# Editing a minibinder against a Saccharibacteria kinase inhibitor

The target is a kinase inhibitor from unclassified Candidatus Saccharibacteria, or possibly one domain of it.

Target sequence: MSLELTSSVMSNGGEFPKDYTCNGRNVSLPLEISGVPIGAQSLVLIFDDPDAAKEPAGFGRTYDHWILYNIPPIDQKIPENTIPEGAKFAINSSGGTNYVGPCPPTLRHRYSFRLYALGSVLEINNPTKEQIVQAMQGQIIEQTELYSYYEQTEDQ

Starting binder sequence: KLSERAKILRRARSLLYNGQAEANYLKPKYAGDGEIVKALEEELDRYNAAIAWVERELEKEKQ

Structure prediction before any mutation:
């Protein structure tokens, strides 16, 4: 059984639900982690929007929405607006660590949750996404993606 | 359904988030220059206040 990341409110490749964006309650989605590989010592979740780089106001950069690390390496359900007990968080593009929902100024953006199973627990404090990515090098056992699309429309 | 005012406010909010993100990106790059860091922190305070104001105005538009 392979590592999977799913949500009860969003299908892979589908539409990002408005309730979990800046146009709704702006809270993290319910997520389910399954198929955690034997030998995993921690999980990392990176939620970001590389299409932000296409916006003039984005200055060519990905927007980092929500980053968790040292998630317990077990199959689990994570309720909305919750982080798993024991998990830590990295600094996102808002300058804080809380989930920031999709809020694209224009265009339809692709939002990606990437989940990584690691061979060790990360020993770092208050990291950026770049520091998390660097620390993961050489120890990713398995990874998976849950992605979706969102565009702010005049009728929503 | 969405009023013209609400449309403008939503776009403004998205642009304010981008400005906030840029300031947060720049601040550690200039950590050794206290005057630039101070200016970026003041800019962040203004972005945060403006975002909060836009959110309150958007909430009024739902009524």
């Amino acid at each position: 059984m392979s590592l999977e990341l799913t949500s009860s409110v969003m299908s892979n490749g589908g539409e990002f639900p408005k309730d979990y964006t800046c146009n709704g309650r702006n809270v993290s989605l319910p997520l389910e982690i399954s198929g955690v590989p034997i030998g995993a010592q921690s999980l990392v979740l990176i939620f970001d929007d590389p299409d932000a780089a296409k916006e003039p106001a984005g200055f060519g950069r990905t927007y980092d929405h929500w980053i968790l690390y040292n998630i317990p390496p077990i199959d689990q359900k994570i309720p909305e607006n919750t982080i798993p007990e024991g998990a830590k968080f990295a600094i996102n593009s808002s300058g804080g660590t809380n989930y920031v929902g999709p809020c694209p100024p224009t265009l339809r953006h692709r939002y990606s949750f990437r989940l990584y199973a690691l061979g060790s627990v990360l020993e770092i404090n208050n990291p950026t996404k770049e520091q998390i990515v660097q620390a993961m090098q050489g120890q990713i056992i398995e990874q998976t993606e849950l992605y979706s699309y969102y565009e702010q429309t005049e009728d929503q | 359904k969405l009023s013209e005012r609400a449309k403008i406010l939503r776009r403004a909010r998205s642009l304010l988030y981008n400005g906030q993100a840029e300031a947060n990106y720049l601040k550690p790059k200039y950590a050794g220059d206290g005057e630039i860091v101070k200016a970026l922190e003041e800019e962040l305070d203004r972005y945060n206040a403006a975002i909060a104001w836009v959110e309150r105005e958007l909430e009024k538009e739902k009524q």

Nothing here rests on measured binding; every structure and effect is a prediction.

## 1. S14→L

When introduced into the starting binder, S14→L is predicted to impair binding severely. S14, on the binder's first helix, hydrogen-bonds to the target's C103 backbone and Q152, and packs against target P105. With leucine, no reliable bound arrangement emerges. The likely reason is that leucine is bulkier and has no hydroxyl to make those bonds. The starting binder remains the parent, meaning the best design so far, on which each new edit is made.

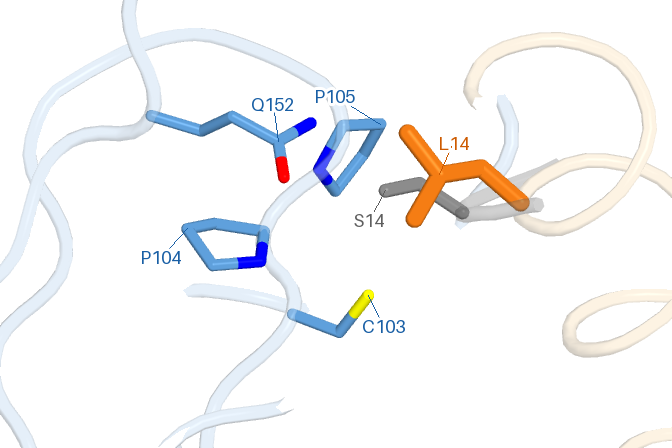
S14→L near target C103, P104, P105 and Q152, with the old side chain in gray, the new one in orange and target residues in blue. In every panel, a dashed line is a polar contact in that particular model; a bond that most other predictions lack is treated as absent in the text.

## 2. R10→E

The R10→E variant is predicted to bind the target far worse than the parent. R10, on the same helix, packs against target N23 and hydrogen-bonds to it and to the target's Q156 backbone. Glutamate makes only a backbone hydrogen bond with target Q152, and binder K7 loses its packing and salt bridge with target E154. Reversing the charge removes a possible repulsion with target K18, but arginine's reach and hydrogen bonds appear to matter more. R10 stays.

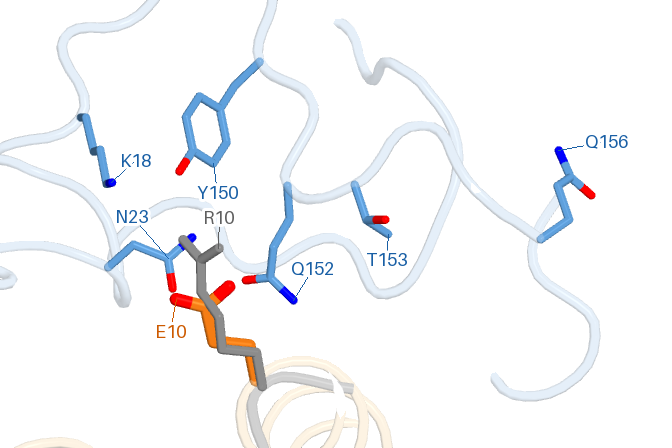
R10→E with target K18, N23, Y150, Q152, T153 and Q156.

## 3. L2→H

Predicted binding deteriorates after L2→H. L2, in the loop at the binder's N-terminus, only grazes target T153 and E154, and histidine finds no lasting contact. Further along, binder R10 moves away from target K18 and loses its hydrogen bond and packing with target N23. The cost may therefore be indirect, through a shift in how the helix sits. The edit is dropped.

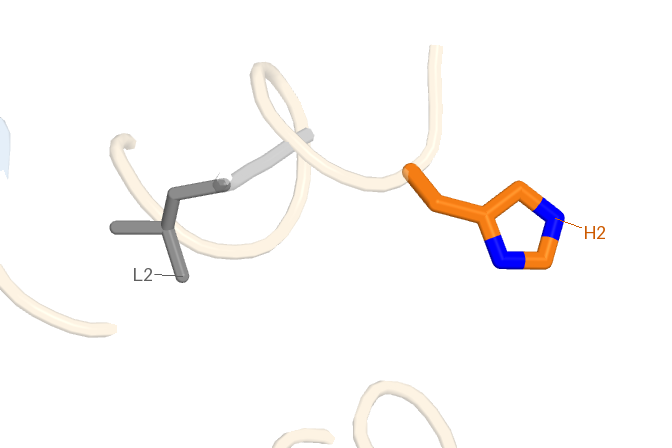
L2→H, with the old binder laid onto the new pose and no target residue near enough to draw.

## 4. A21→S

Predicted affinity for the target after A21→S is reduced. A21, on the first helix, packs against target Y63 and S93, whereas serine keeps only Y63. The added hydroxyl gains no hydrogen bond to the target, so it probably brings polarity to a spot better served by a methyl group. The parent keeps alanine.

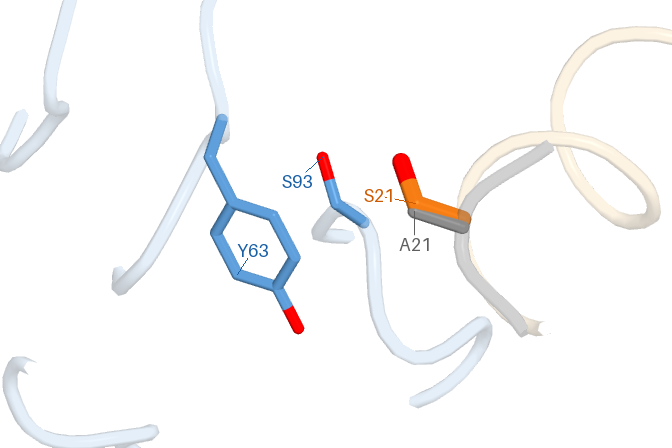
A21→S beside target Y63 and S93.

## 5. Y17→F

Y17→F gives essentially no change in predicted binding. Tyrosine and phenylalanine both pack against target C103 from the first helix. They differ only by a hydroxyl, which suggests that the nonpolar part of the side chain does the work here. The parent is unchanged.

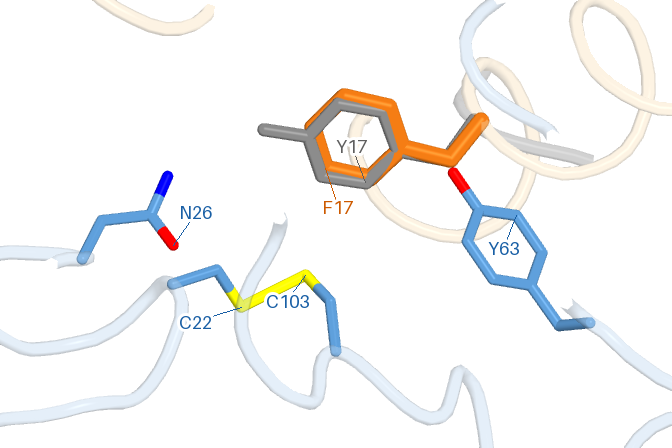
Y17→F with target C22, N26, Y63 and C103.

## 6. Y17→D

In this binder, Y17→D is predicted to impair binding severely. The parent's ring rests on target C103, but with aspartate the complex cannot be modelled with confidence. A short, charged side chain is costly to take out of water and offers little nonpolar surface, which plausibly explains why it fares so differently from phenylalanine. The edit is discarded.

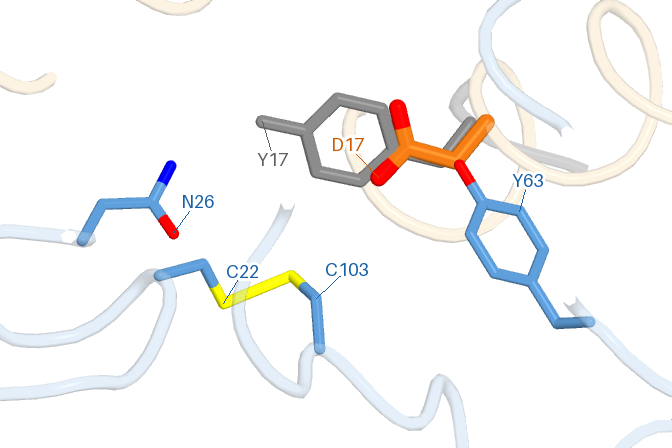
Y17→D with target C22, N26, Y63 and C103.

## 7. A21→Y

The A21→Y variant is expected to bind the target worse. Tyrosine keeps alanine's packing on target Y63 and S93, adds packing on F59 and R61, and hydrogen-bonds to the target's R61 and T62 backbone. However, binder S14 loses its hydrogen bonds to the target's C103 backbone and Q152. The large ring may nudge the helix out of place, so that local gains cost more valuable bonds elsewhere. A21 stays.

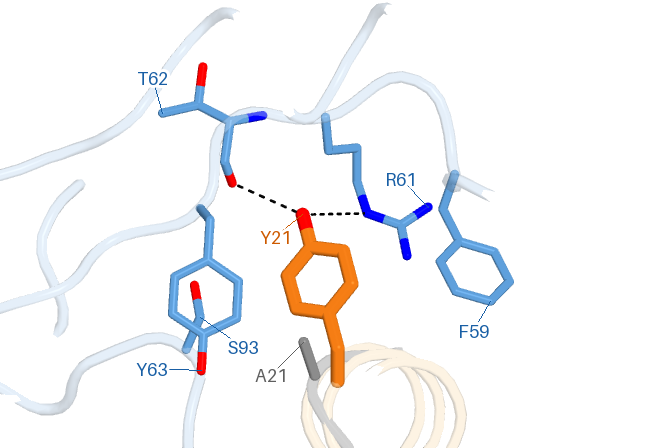
A21→Y among target F59, R61, T62, Y63 and S93.

## 8. S14→W

Modelled binding deteriorates sharply after S14→W. Serine fits against target C103, P105 and Q152, while tryptophan, like leucine, yields no trustworthy complex. The helix seems to lie too close to the target here to admit a large side chain, and the hydroxyl is again missing. The parent keeps serine.

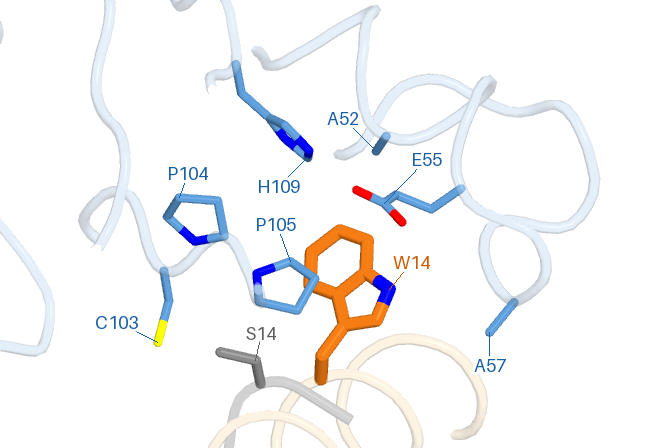
S14→W with target A52, E55, A57, C103, P104, P105 and H109.

## 9. P28→R

Predicted affinity after P28→R is improved. P28, late in the first helix, makes no persistent contact with the target. Arginine only brushes target T128, and binder N24 loses its packing on target G95, so the contacts do not explain the gain. One possibility is that the helix benefits from losing proline, which lacks the backbone NH needed for helical hydrogen bonding. This design becomes the parent.

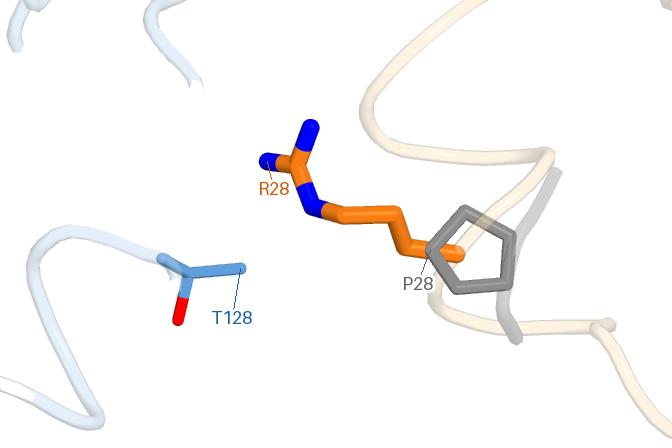
P28→R near target T128.

## 10. Y17→I

Y17→I makes a better predicted binder. Isoleucine keeps tyrosine's packing on target C103 and also packs against target Y63, although binder R11 loses a hydrogen bond to the target's P105 backbone. Together with the phenylalanine and aspartate results, this suggests that the site needs nonpolar surface, and that a compact, branched side chain fits it better than a flat ring. The new parent carries P28→R + Y17→I.

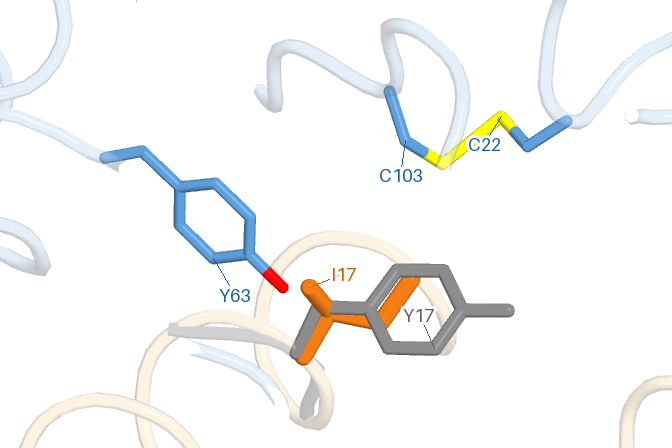
Y17→I with target C22, Y63 and C103.

## 11. E22→L

When introduced into the parent, E22→L has little predicted effect on binding. E22, on the first helix, packs against target F59 and forms a salt bridge with target R61. Leucine keeps the packing but loses the bridge, and binder R28 now lies near the similarly charged target R61. Either the bridge contributes little, or better nonpolar packing offsets its loss. E22 is retained.

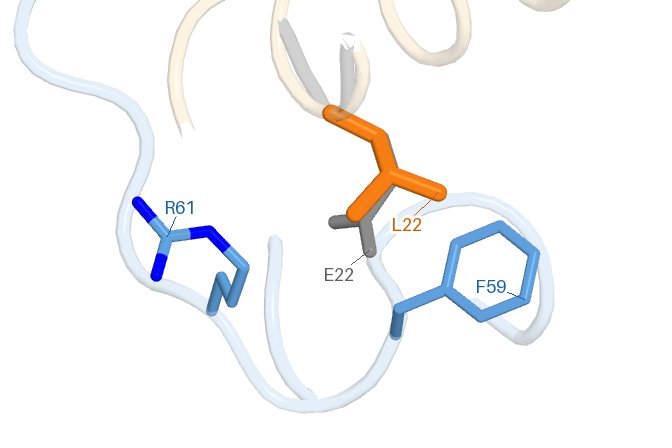
E22→L beside target F59 and R61.

## 12. K1→M

The K1→M variant is predicted to bind about as well as the parent. At the tip of the binder's N-terminal loop, both lysine and methionine make only glancing contact with target D155, so the charge probably does little there. Binder R10 gains a hydrogen bond to the target's T153 backbone, with no evident benefit. The edit is not carried forward.

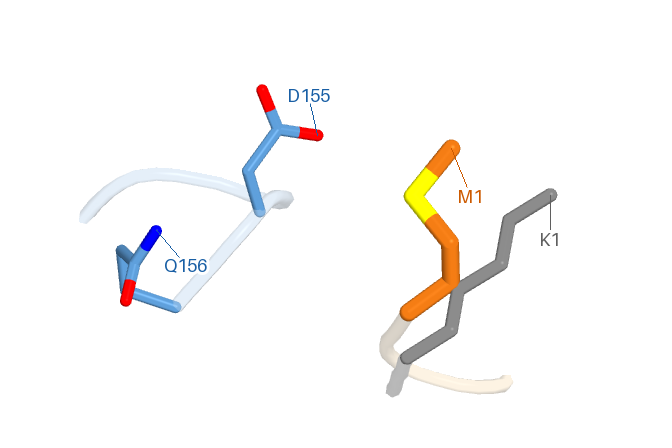
K1→M near target D155 and Q156.

## 13. G32→K

Computed binding remains comparable after G32→K. The position lies in the binder loop following the first helix, and neither residue stays in contact with the target. The added charge presumably faces water. The parent keeps glycine.

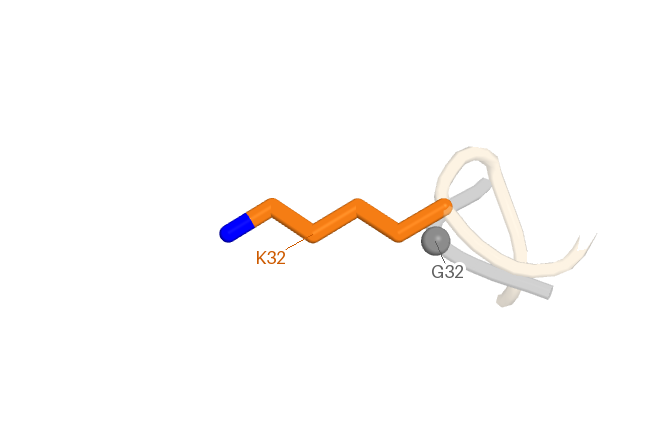
G32→K, with no target residue close enough to be drawn.

## 14. R28→I

Predicted affinity after R28→I is essentially unchanged. In the current parent, R28 skims target I91, N92 and T128, while isoleucine packs against T128. That such different side chains perform alike supports the idea that the earlier gain comes from removing proline, with arginine's charge playing little part. R28 remains.

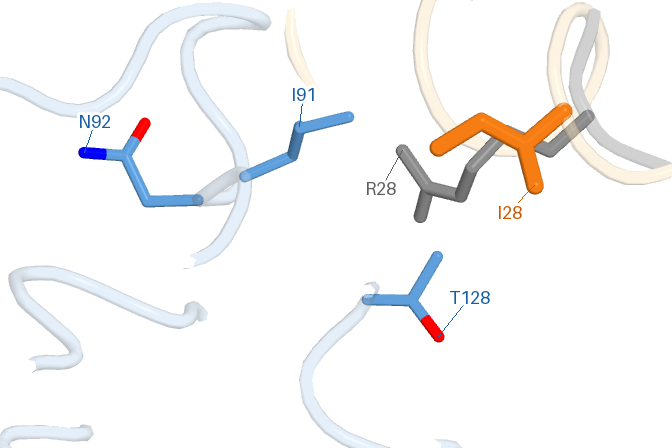
R28→I with target I91, N92 and T128.

## 15. Y25→E

Y25→E makes a worse predicted binder. Y25, on the first helix, packs against target R61. Glutamate also packs there, but forms no salt bridge despite its opposite charge. A broad aromatic ring probably suits this arginine better, since it can offer both surface contact and a cation–π interaction. Y25 stays.

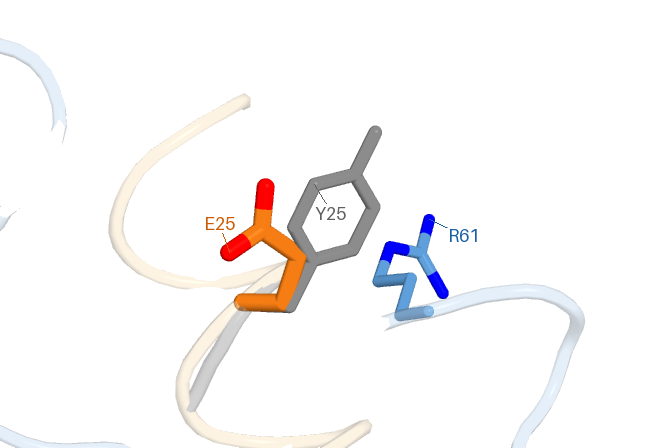
Y25→E beside target R61.

## 16. S14→D

Introducing S14→D is predicted to impair binding greatly. Aspartate keeps serine's packing on target P105 and its hydrogen bond to target Q152, but loses the bond to the target's C103 backbone. Binder R10 gains a bond to the target's T153 backbone, which does not compensate. Unlike serine, a charged aspartate side chain cannot donate a hydrogen bond, and it is costly to bury. With leucine and tryptophan also faring badly, the site seems to need a small, neutral hydroxyl. S14 stays.

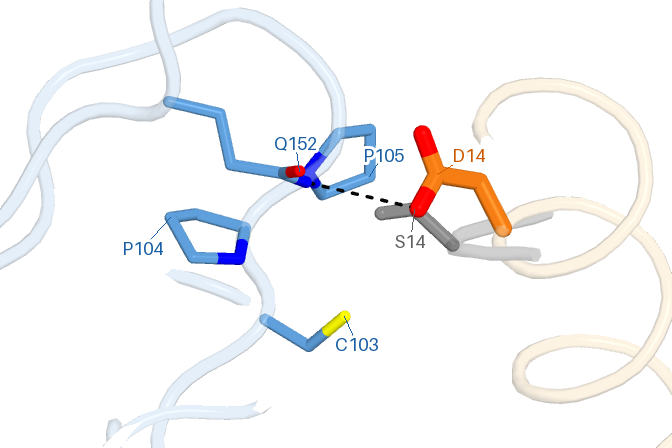
S14→D with target C103, P104, P105 and Q152.

## 17. N18→Y

The N18→Y variant is predicted to bind the target better. From the first helix, asparagine packs only against target A57. Tyrosine keeps that contact and extends to target A52, E55, G58, Y63 and P105, while binder L15 gains packing on target P105. The ring appears to fill space that asparagine leaves open. Unlike tyrosine at binder position 21, it does so with S14's hydrogen bonds intact. The edit is kept.

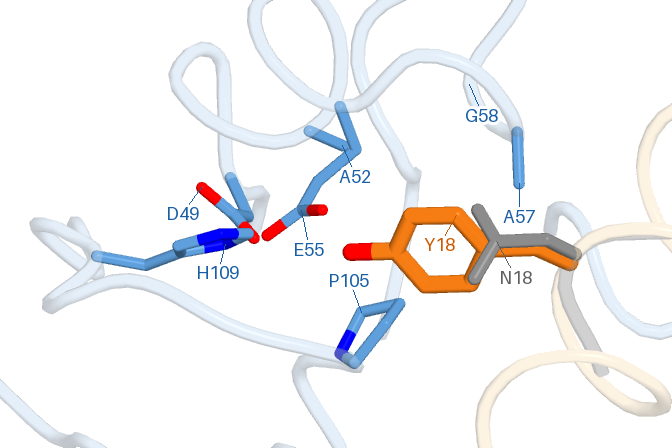
N18→Y among target D49, A52, E55, A57, G58, P105 and H109.

## What this target wants from a binder

The best design overall carries P28→R + Y17→I + N18→Y. It is predicted to bind far better than the starting binder, and its interface is modelled with confidence.

Final binder sequence: KLSERAKILRRARSLLIYGQAEANYLKRKYAGDGEIVKALEEELDRYNAAIAWVERELEKEKQ

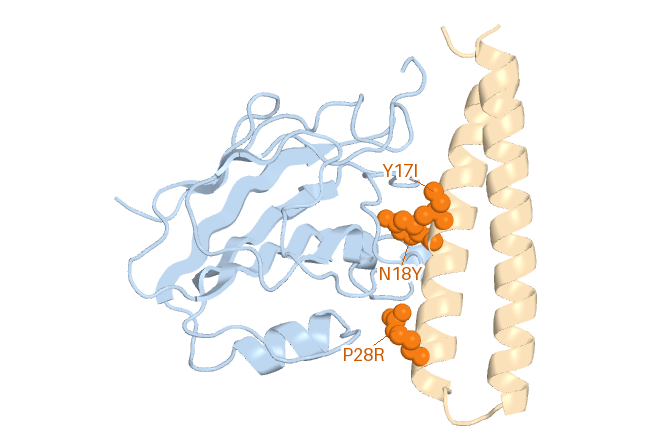
The whole final complex, with the target in pale blue, the binder in pale orange and side chains that differ from the start as orange spheres.

The binder's first helix carries the interface. The predictions favor serine at binder position 14, bonded to the target's C103 backbone and Q152, and arginine at position 10, reaching target N23 and the backbone of the target's tail. Binder K7, R13, Q20 and N24 also contact the target, but their preferences are untested.

For packing, the predictions favor a branched nonpolar residue at binder position 17, against target Y63 and C103, and tyrosine at position 18, between the target's A52–G58 stretch and P105. They also favor a small alanine at binder position 21, tyrosine at 25 against target R61, and leucine over histidine at 2. Binder positions 1, 22 and 32 tolerate the edits tried, and position 28 accepts arginine or isoleucine.

The predictions argue against bulk at binder positions 14 and 21, a polar serine at 21, proline at 28, and acidic side chains at 10, 14, 17 and 25. They favor added contact where the target has room for it and the hydrogen bonds of binder R10 and S14 survive.